User: What surface does this antibody Fv cover on its target, a phosphonate transporter protein from Pseudomonadota?

Target: MSDVERDALPFGIVGFPADTTVQVYNATEARLSGLDRASVMGVPFFEAVAQCMNNFMVAQRFEEEPEIDDIVPYVLTLRMRPTKVRLRLLASPETARRYVLIER

Starting Fv: VH: EVQLQQSGAELVKPGASVKLSCKASGYKFEYAYMYWVKQRPGQGPEWIGEIFPYNGYTKFNEKFKSKATLTVDKSSSTAYIQLSSLTSEDSAVYYCSSDFHYEQDPGDGLYWGQGTTLTVSS VL: DVVMTQTPKFLLVSAGDRVTITCKASQSIDKDLAWYQQKPGQSPKLLIYYVSNRYTGVPDRFTGSGYGTDFTFTISAVQAEDLAVYFCQQLHSTPYTFGGGTKLEIK

In silico complex, binder last:
């Protein structure tokens, strides 16, 4: 899926390899999070971009589970915007890039 | 305990430049945006801009883009605002502010410095 | 820029009164609105974020509501310690503009 196609989706997409540095951050997530794509690309996702997910419920799962496809009800608190969301966590041992899909 | 400690009051002449500081402690300085706000007496605050210490990314209110320069020193956990070509309109209190959230409920994730008073007078 | 129009500019009330302050945005800001209290000689203190969420330690007499362009901040029973200037701020798009403020005095 191209950057243009990802930017057209109605939900946020964040993609990162094992070291969590942001490789994908679609236009929908940038608009809804209030964080410019340029400010977050290459930044550690859980430590610096989305600290509210840096815990056993989200970030630790990517460290411990080689394969994930799971929907997690969650509250994001980015930029003082506590928003109920559904997170879809995606990881596979067959692909280097992992994803967090964010449906508000 | 999170603290944003700002530098002391400044009295400067028109046309000069000044650099104000904001020293952070109690959190990972490089992982949170730092904001700067101007407030003149009897007026609402004005958002000047922001800097992300991790990579130096900045974004400005266009009104202040030629007036203010934002920098950080990660080694001292200190953010700076430099104001140039000072006029009496620049006399104000300047605040730094930072938000960060380690939990799902951010109930106490926003912090403000105590402010620095700048007086521009002949 | 989103212009935040805050009314009234001044309120003189008695202890126990209900206070209502409004902010109107020049375009929709969804729910990206905060309310601050600033006592004389102090920095702003966040009271309410995301329209209606109270910040840590904020008494429940402070409430907020609204969506889109019209927002309301209420103090249900004003206390003497509530003497301050109150501001809204939109956090939807940069620059994150503030309302002009409402000075609240208690008789």
């Amino acid at each position: 899926m191209s950057d243009v196609e990802r930017d057209a989706l109605p939900f946020g997409i964040v993609g990162f390899p094992a070291d969590t540095t942001v490789q994908v951050y679609n236009a929908t997530e940038a608009r809804l999070s209030g964080l410019d794509r340029a400010s977050v690309m290459g930044v550690p996702f859980f430590e610096a971009v989305a600290q509210c997910m840096n815990n056993f419920m989200v970030a630790q799962r990517f460290e411990e589970e080689p394969e994930i496809d799971d929907i997690v009800p969650y509250v994001l608190t980015l930029r003082m915007r506590p928003t109920k969301v559904r997170l879809r966590l995606l990881a596979s041992p067959e692909t280097a890039r992992r994803y967090v899909l964010i449906e508000r | 305990e999170v603290q944003l400690q700002q530098s002391g009051a400044e009295l400067v002449k028109p046309g000069a430049s000044v650099k104000l500081s904001c020293k952070a402690s109690g959190y990972k300085f490089e992982y949170a945006y730092m904001y700067w706000v101007k407030q003149r007496p009897g007026q609402g605050p004005e958002w000047i801009g922001e800097i992300f210490p991790y990579n130096g990314y900045t974004k400005f209110n266009e009104k202040f883009k030629s007036k203010a320069t934002l920098t950080v020193d990660k080694s001292s956990s200190t953010a700076y605002i430099q104001l140039s070509s000072l006029t009496s309109e620049d006399s104000a209190v300047y605040y730094c502010s930072s938000d960060f959230h380690y939990e799902q409920d951010p109930g106490d994730g926003l912090y403000w410095g105590q402010g620095t008073t700048l007086t521009v007078s002949s | 820029d989103v212009v935040m129009t805050q009314t009234p500019k001044f309120l003189l009330v008695s202890a126990g009164d209900r206070v209502t302050i409004t902010c109107k945005a020049s375009q929709s800001i969804d729910k990206d609105l905060a309310w601050y209290q600033q006592k004389p000689g102090q920095s702003p203190k966040l009271l309410i974020y995301y329209v209606s969420n109270r910040y840590t330690g904020v008494p429940d007499r402070f409430t907020g509501s609204g969506y889109g362009t019209d927002f309301t901040f209420t103090i249900s029973a004003v206390q003497a310690e509530d003497l301050a200037v109150y501001f809204c701020q939109q956090l939807h798009s940069t620059p994150y503009t503030f309302g002009g403020g409402t000075k609240l005095e208690i008789k």

Expert: It covers a patch of loops, short helices and strands. The heavy chain (HC) lies across target residues from Leu35 to Cys52 and reaches the strand carrying Thr77, while the light chain (LC) meets Arg79, Met80, Arg81 and Pro82. Numbering runs sequentially along each chain, without an antibody numbering scheme. Every structure and outcome here is computed, not measured.

User: Taking the starting Fv as the parent, does HC Y57H+H101F+E103L improve recognition of the target?

Expert: No, predicted recognition worsens sharply. In the parent, CDR-H2 Tyr57 hydrogen-bonds to target Asp36, while CDR-H3 His101 and Glu103 bond through their backbones to target Cys52 and Thr77. The mutant has no reliable placement, so its contacts cannot explain the loss.

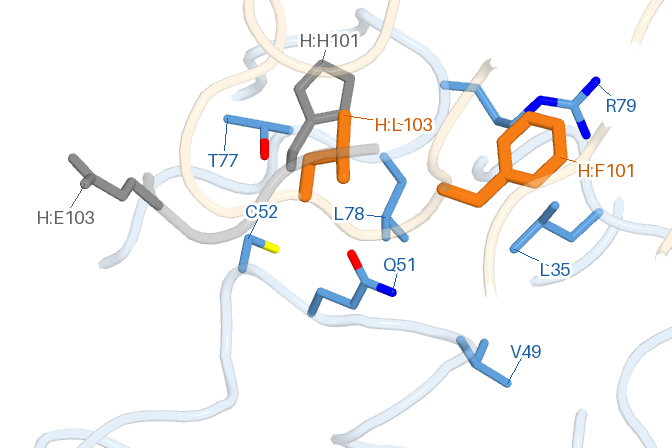
HC H101F+E103L laid onto the parent's pose near target Leu35, Cys52 and Thr77, with old side chains gray, new ones orange and target residues blue. Here and below, any dashes link polar atoms that lie close in one sampled model; the description keeps to bonds found in a majority of the models.

User: Would HC Y54M+H101L+Y102Q hurt the binder's grip?

Expert: Yes, it is expected to weaken binding greatly. HC Tyr54 normally rests against target Val43 and Pro44, His101 bonds to Cys52, and Tyr102 grazes Gln51 and Cys52. Three rings disappear together and the docking is again uncertain, so no single substitution can be blamed.

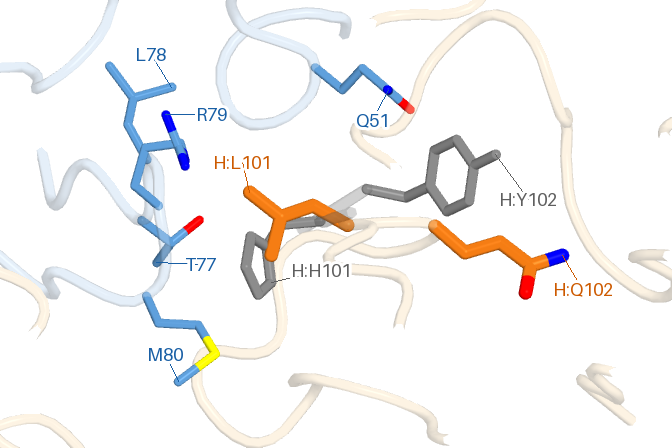
HC H101L+Y102Q near target Gln51, Thr77 and Arg79.

User: Tighter or looser binding after HC H101F+E103L?

Expert: Looser, in the prediction. HC Phe101 trades the Cys52 bond for packing against target Leu35 and Arg79, and Leu103 still bonds to Thr77. HC Tyr102 gains a hydrogen bond to target Tyr25, but LC Leu91 loses its bond to Arg81. These mixed changes leave the cause unclear. The first mutant, which also carries Y57H, fares worse still, suggesting that Tyr57 matters.

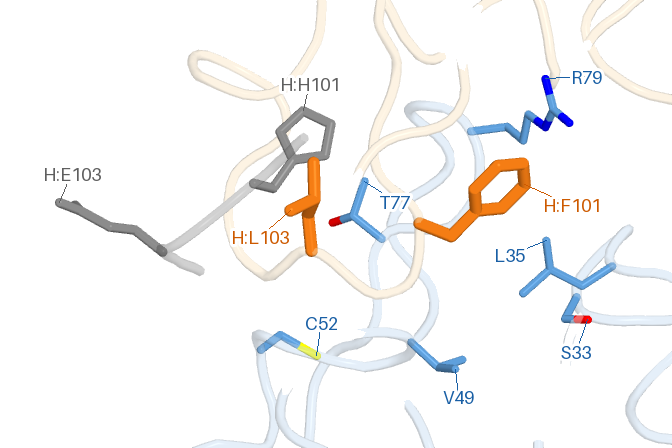
HC H101F+E103L near target Leu35, Thr77 and Arg79, with the parent laid onto the mutant's pose.

User: Does HC D99R+D108E raise, lower or preserve binding?

Expert: It raises predicted binding, and this mutant becomes the parent. In CDR-H3, Asp99 only brushes target Arg79 and Met80, whereas Arg99 lies against Arg79. Neither acid at 108 makes lasting contact. HC Glu50 loses its salt bridge to Arg79, but HC Tyr31, His101 and Tyr102 gain contacts with target Glu47, Leu35 and Tyr25, respectively. Two adjacent arginines are an unlikely source of attraction, so the benefit may come from the loop settling differently.

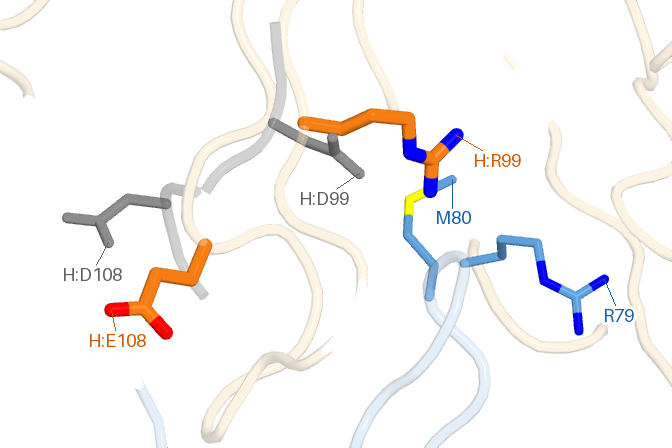
HC D99R+D108E, with target Arg79 and Met80.

User: Should HC H101Y be considered a gain-of-binding mutant?

Expert: Yes, it gains binding in the model and is carried forward. HC His101 touches target Leu35, while Tyr101 spreads across Gly34, Leu35 and Arg79 and adds a backbone hydrogen bond to Arg79. LC His92 loses its own bond to that arginine. The larger ring probably covers this partly nonpolar surface better.

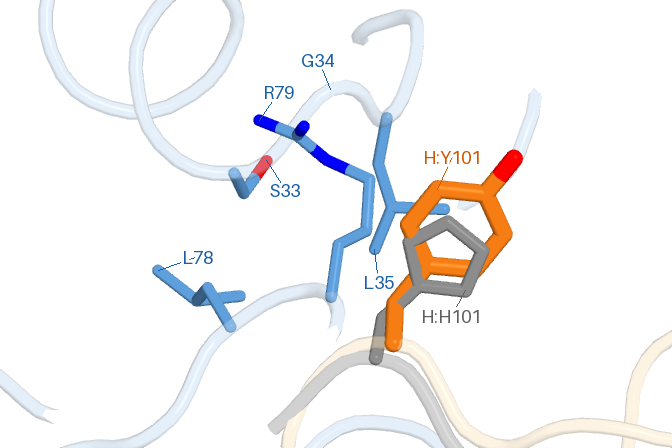
HC H101Y beside target Gly34, Leu35 and Arg79.

User: Does HC Y33Q+F52I+Y102V improve recognition?

Expert: No, predicted recognition is far worse. In the parent, HC Tyr102 now nestles among target Ser33, Leu35, Val49, Ala50, Met53, Leu76 and Leu78, hydrogen-bonding to Tyr25 and Glu29. Val102 makes no lasting contact. In CDR-H1, Gln33 gives up the tyrosine's hold on target Leu35 and Ser39, and in CDR-H2, Ile52 meets Ser39 where phenylalanine met Val43. The binder shifts, and any of these losses could contribute.

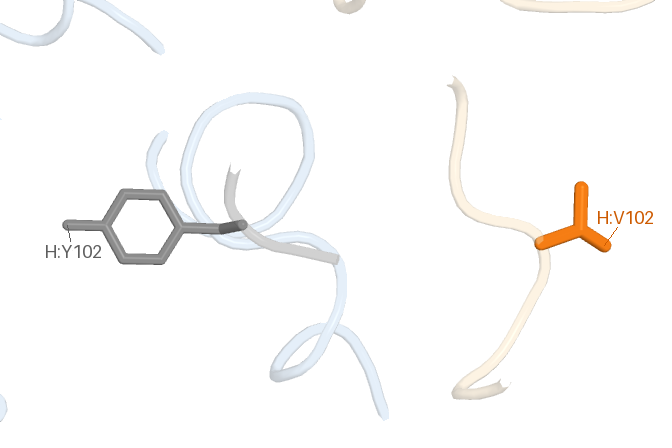
HC Y102V, with the parent laid onto the mutant's pose and no target residue near enough to draw.

User: Would HC Y33W+E103Q+G107E hurt the grip?

Expert: No, it is predicted to improve it, making this the new parent. HC Trp33 lies against target Leu35 and Ser39, giving up tyrosine's hydrogen bond to Ser39. Gln103 keeps the backbone bond to Thr77 but drops glutamate's contacts with Arg79 and Met80. Gly107 skims Met80, while Glu107 has no steady partner. HC Tyr101 loses its bond to Arg79, but Tyr54, Tyr101 and Gln104 gain packing on target Ala48, Leu78 and Tyr74, respectively. A closer overall fit is plausible, though the credit cannot be divided.

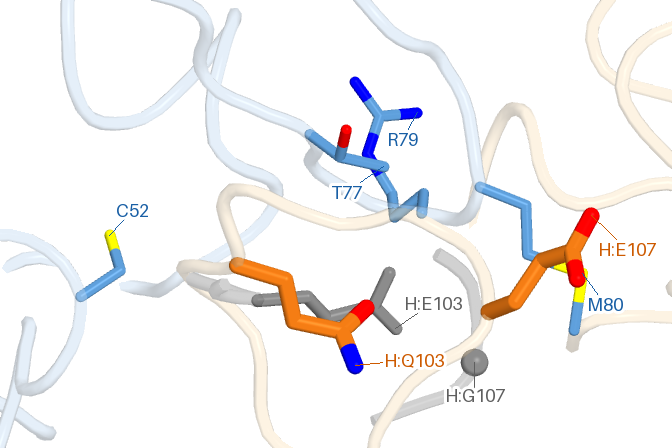
HC E103Q+G107E, with target Thr77, Arg79 and Met80.

User: Tighter or looser after LC Y50H?

Expert: Neither, really: predicted binding is about the same, and the parent keeps its tyrosine. Both rings at this CDR-L2 position rest against target Arg81 and Pro82, so a smaller one seems adequate. HC Tyr101 loses touch with target Leu78 at no evident cost.

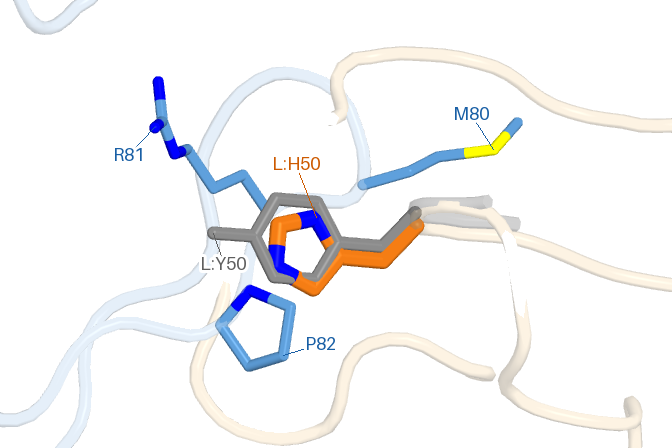
LC Y50H beside target Met80, Arg81 and Pro82.

User: Does HC Y102R with LC D30K+Y50F raise, lower or preserve binding?

Expert: It lowers predicted binding. HC Arg102 makes none of the tyrosine's pocket contacts, and the pose shifts. In CDR-L1, Lys30 replaces the aspartate that pairs with target Arg81, removing that salt bridge. LC Phe50 still covers Arg81 and Pro82, so the other two substitutions are the likelier causes.

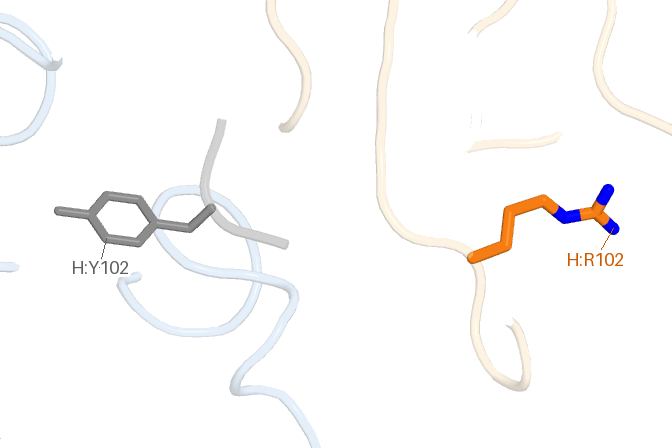
HC Y102R, with the parent laid onto the mutant's pose and no target residue in drawing range.

User: Is HC Y102A a gain-of-binding mutant?

Expert: No, it is predicted to lose binding, and this substitution isolates the position. Alanine can neither fill the pocket nor reach target Tyr25 and Glu29. The binder moves, breaking the contacts of HC Tyr31 with target Glu47, Trp33 with Leu35, and Tyr54 with Ala48. Tyr102 therefore appears to anchor the wider interface.

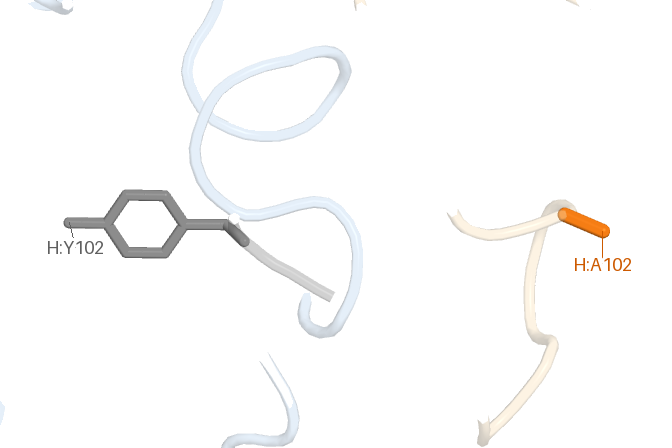
HC Y102A, with the parent laid onto the mutant's pose and no target residue close enough to show.

User: Does HC Y57I+Y102P improve recognition?

Expert: No, modelled recognition falls steeply. HC Pro102 leaves the pocket empty, and the pose shifts. Ile57 retains only target Ser39, losing tyrosine's contacts with Asp36 and Ala38. The drop exceeds that of Y102A, perhaps because a second site is weakened or because proline constrains the loop.

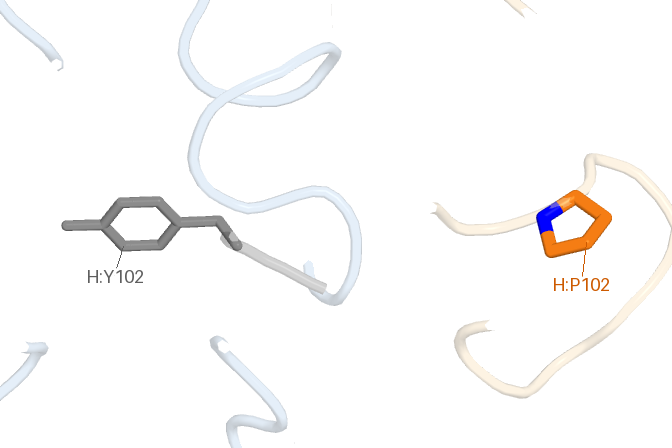
HC Y102P, with the parent laid onto the mutant's pose and no target residue nearby to draw.

User: Would HC Y31M+Y57H+Y102V hurt the grip?

Expert: Yes, it is expected to weaken binding severely. HC Met31 still touches target Glu47 and Ala48 but loses tyrosine's hydrogen bond to Glu47. His57 bonds to the backbone of Ala38 and lets go of Asp36. Val102 again misses the pocket, and the binder shifts. A new salt bridge from HC Lys28 to target Glu47 evidently cannot compensate.

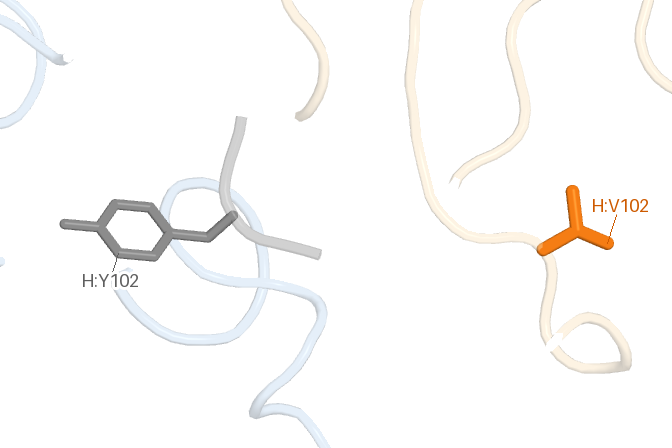
HC Y102V, with the parent laid onto this mutant's pose and no target residue near enough to appear.

User: Tighter or looser after HC Q103N with LC L91S?

Expert: Much looser, by prediction. HC Asn103 keeps the backbone bond to target Thr77. In CDR-L3, Leu91 bonds through its backbone to Arg79 and packs against Arg79 and Met80, whereas Ser91 hardly reaches Arg79. LC Tyr96 also loses that arginine. Lost light-chain packing is the likelier cause, though neither substitution appears alone.

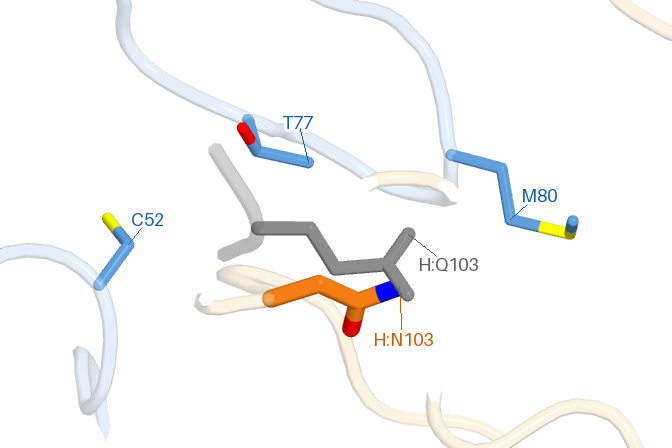
HC Q103N near target Cys52, Thr77 and Met80.

User: Does HC Y31H+Y57T+Y101L raise, lower or preserve binding?

Expert: It lowers predicted binding greatly. HC His31 stays on target Glu47 and Ala48, but bonds to Glu47's backbone. Thr57 keeps only Ser39, and neighboring HC Lys59 loses its packing on target Asp36. Leu101 touches Leu35 and Val49, abandoning Gly34 and Leu78. Tyr102 is still present, so it seems to need the other tyrosines' support.

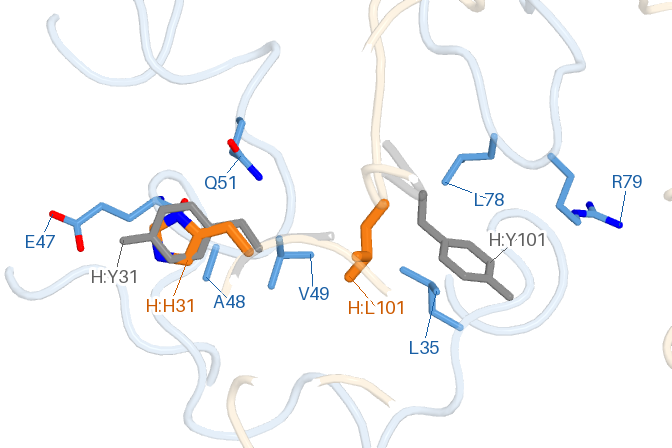
HC Y101L+Y31H, with target Leu35, Glu47, Ala48 and Leu78.

User: Should HC R99N with LC D30Y count as a gain-of-binding mutant?

Expert: No, the predicted loss is large. HC Asn99 hydrogen-bonds to target Arg79, which Arg99 only grazes in this parent, and HC Glu50 regains its salt bridge there. However, LC Tyr30 forfeits the salt bridge to Arg81, and HC Gln104 loses its hold on target Tyr74 and Thr77. Extra polar contacts to Arg79 apparently do not offset these losses.

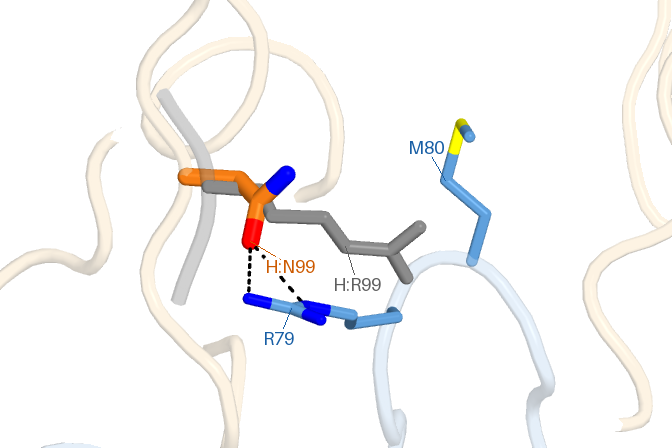
HC R99N beside target Arg79 and Met80.

User: Does HC Y102D improve recognition?

Expert: No, predicted recognition worsens. Aspartate makes none of the tyrosine's contacts, and the binder shifts much as it does with alanine. A short, charged side chain is probably a poor match for a largely nonpolar pocket with Glu29 beside it.

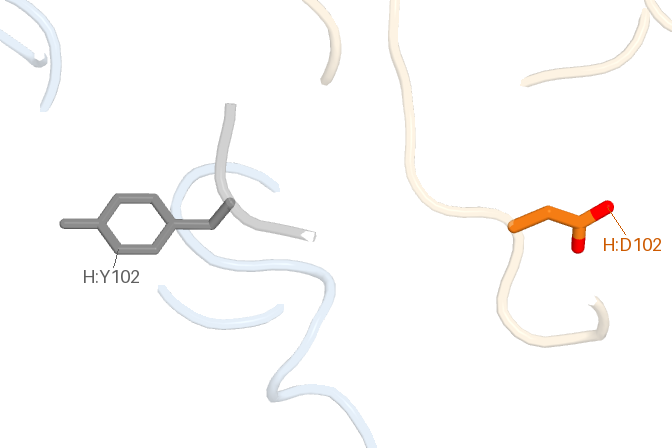
HC Y102D, with the parent laid onto the mutant's pose and no target residue close enough to draw.

User: Which design comes out best, and what does this target want?

Expert: The best carries HC Y33W+D99R+H101Y+E103Q+G107E+D108E. It has a confidently modelled interface and is predicted to bind far better than the starting Fv.

Final Fv: VH: EVQLQQSGAELVKPGASVKLSCKASGYKFEYAWMYWVKQRPGQGPEWIGEIFPYNGYTKFNEKFKSKATLTVDKSSSTAYIQLSSLTSEDSAVYYCSSRFYYQQDPEEGLYWGQGTTLTVSS VL: DVVMTQTPKFLLVSAGDRVTITCKASQSIDKDLAWYQQKPGQSPKLLIYYVSNRYTGVPDRFTGSGYGTDFTFTISAVQAEDLAVYFCQQLHSTPYTFGGGTKLEIK

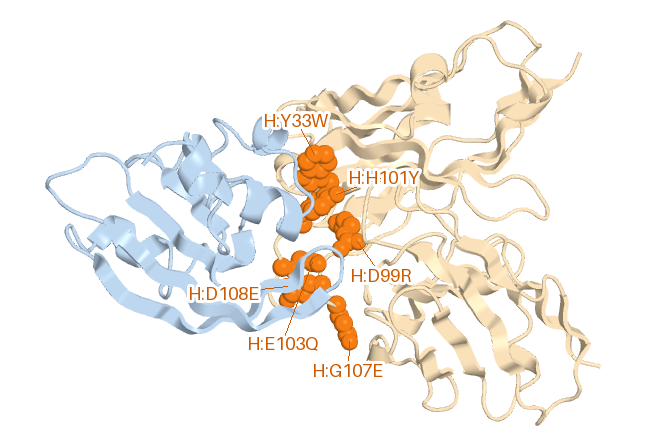
The whole final complex, with the target pale blue, the binder pale orange and side chains that differ from the start as orange spheres.

The predictions favor tyrosine at HC 102, its ring among target Leu35, Val49, Met53, Leu76 and Leu78, with hydrogen bonds to Tyr25 and Glu29. They also favor HC Tyr101 over target Gly34 and Leu35. Evidence from combined substitutions supports large aromatics at HC 31, 33, 52, 54 and 57, especially Tyr57 against target Asp36. HC 103 holds target Thr77 through its backbone, and HC Arg99 is favored together with Glu108, for unclear reasons.

On the light chain, the predictions point to an acid at LC 30 for target Arg81 and a nonpolar side chain at LC 91 against Arg79 and Met80, while LC 50 tolerates histidine as well as tyrosine. They argue against small or charged replacements for HC Tyr102, shrinking the surrounding aromatics, and giving up packing or the Arg81 salt bridge for isolated polar contacts elsewhere.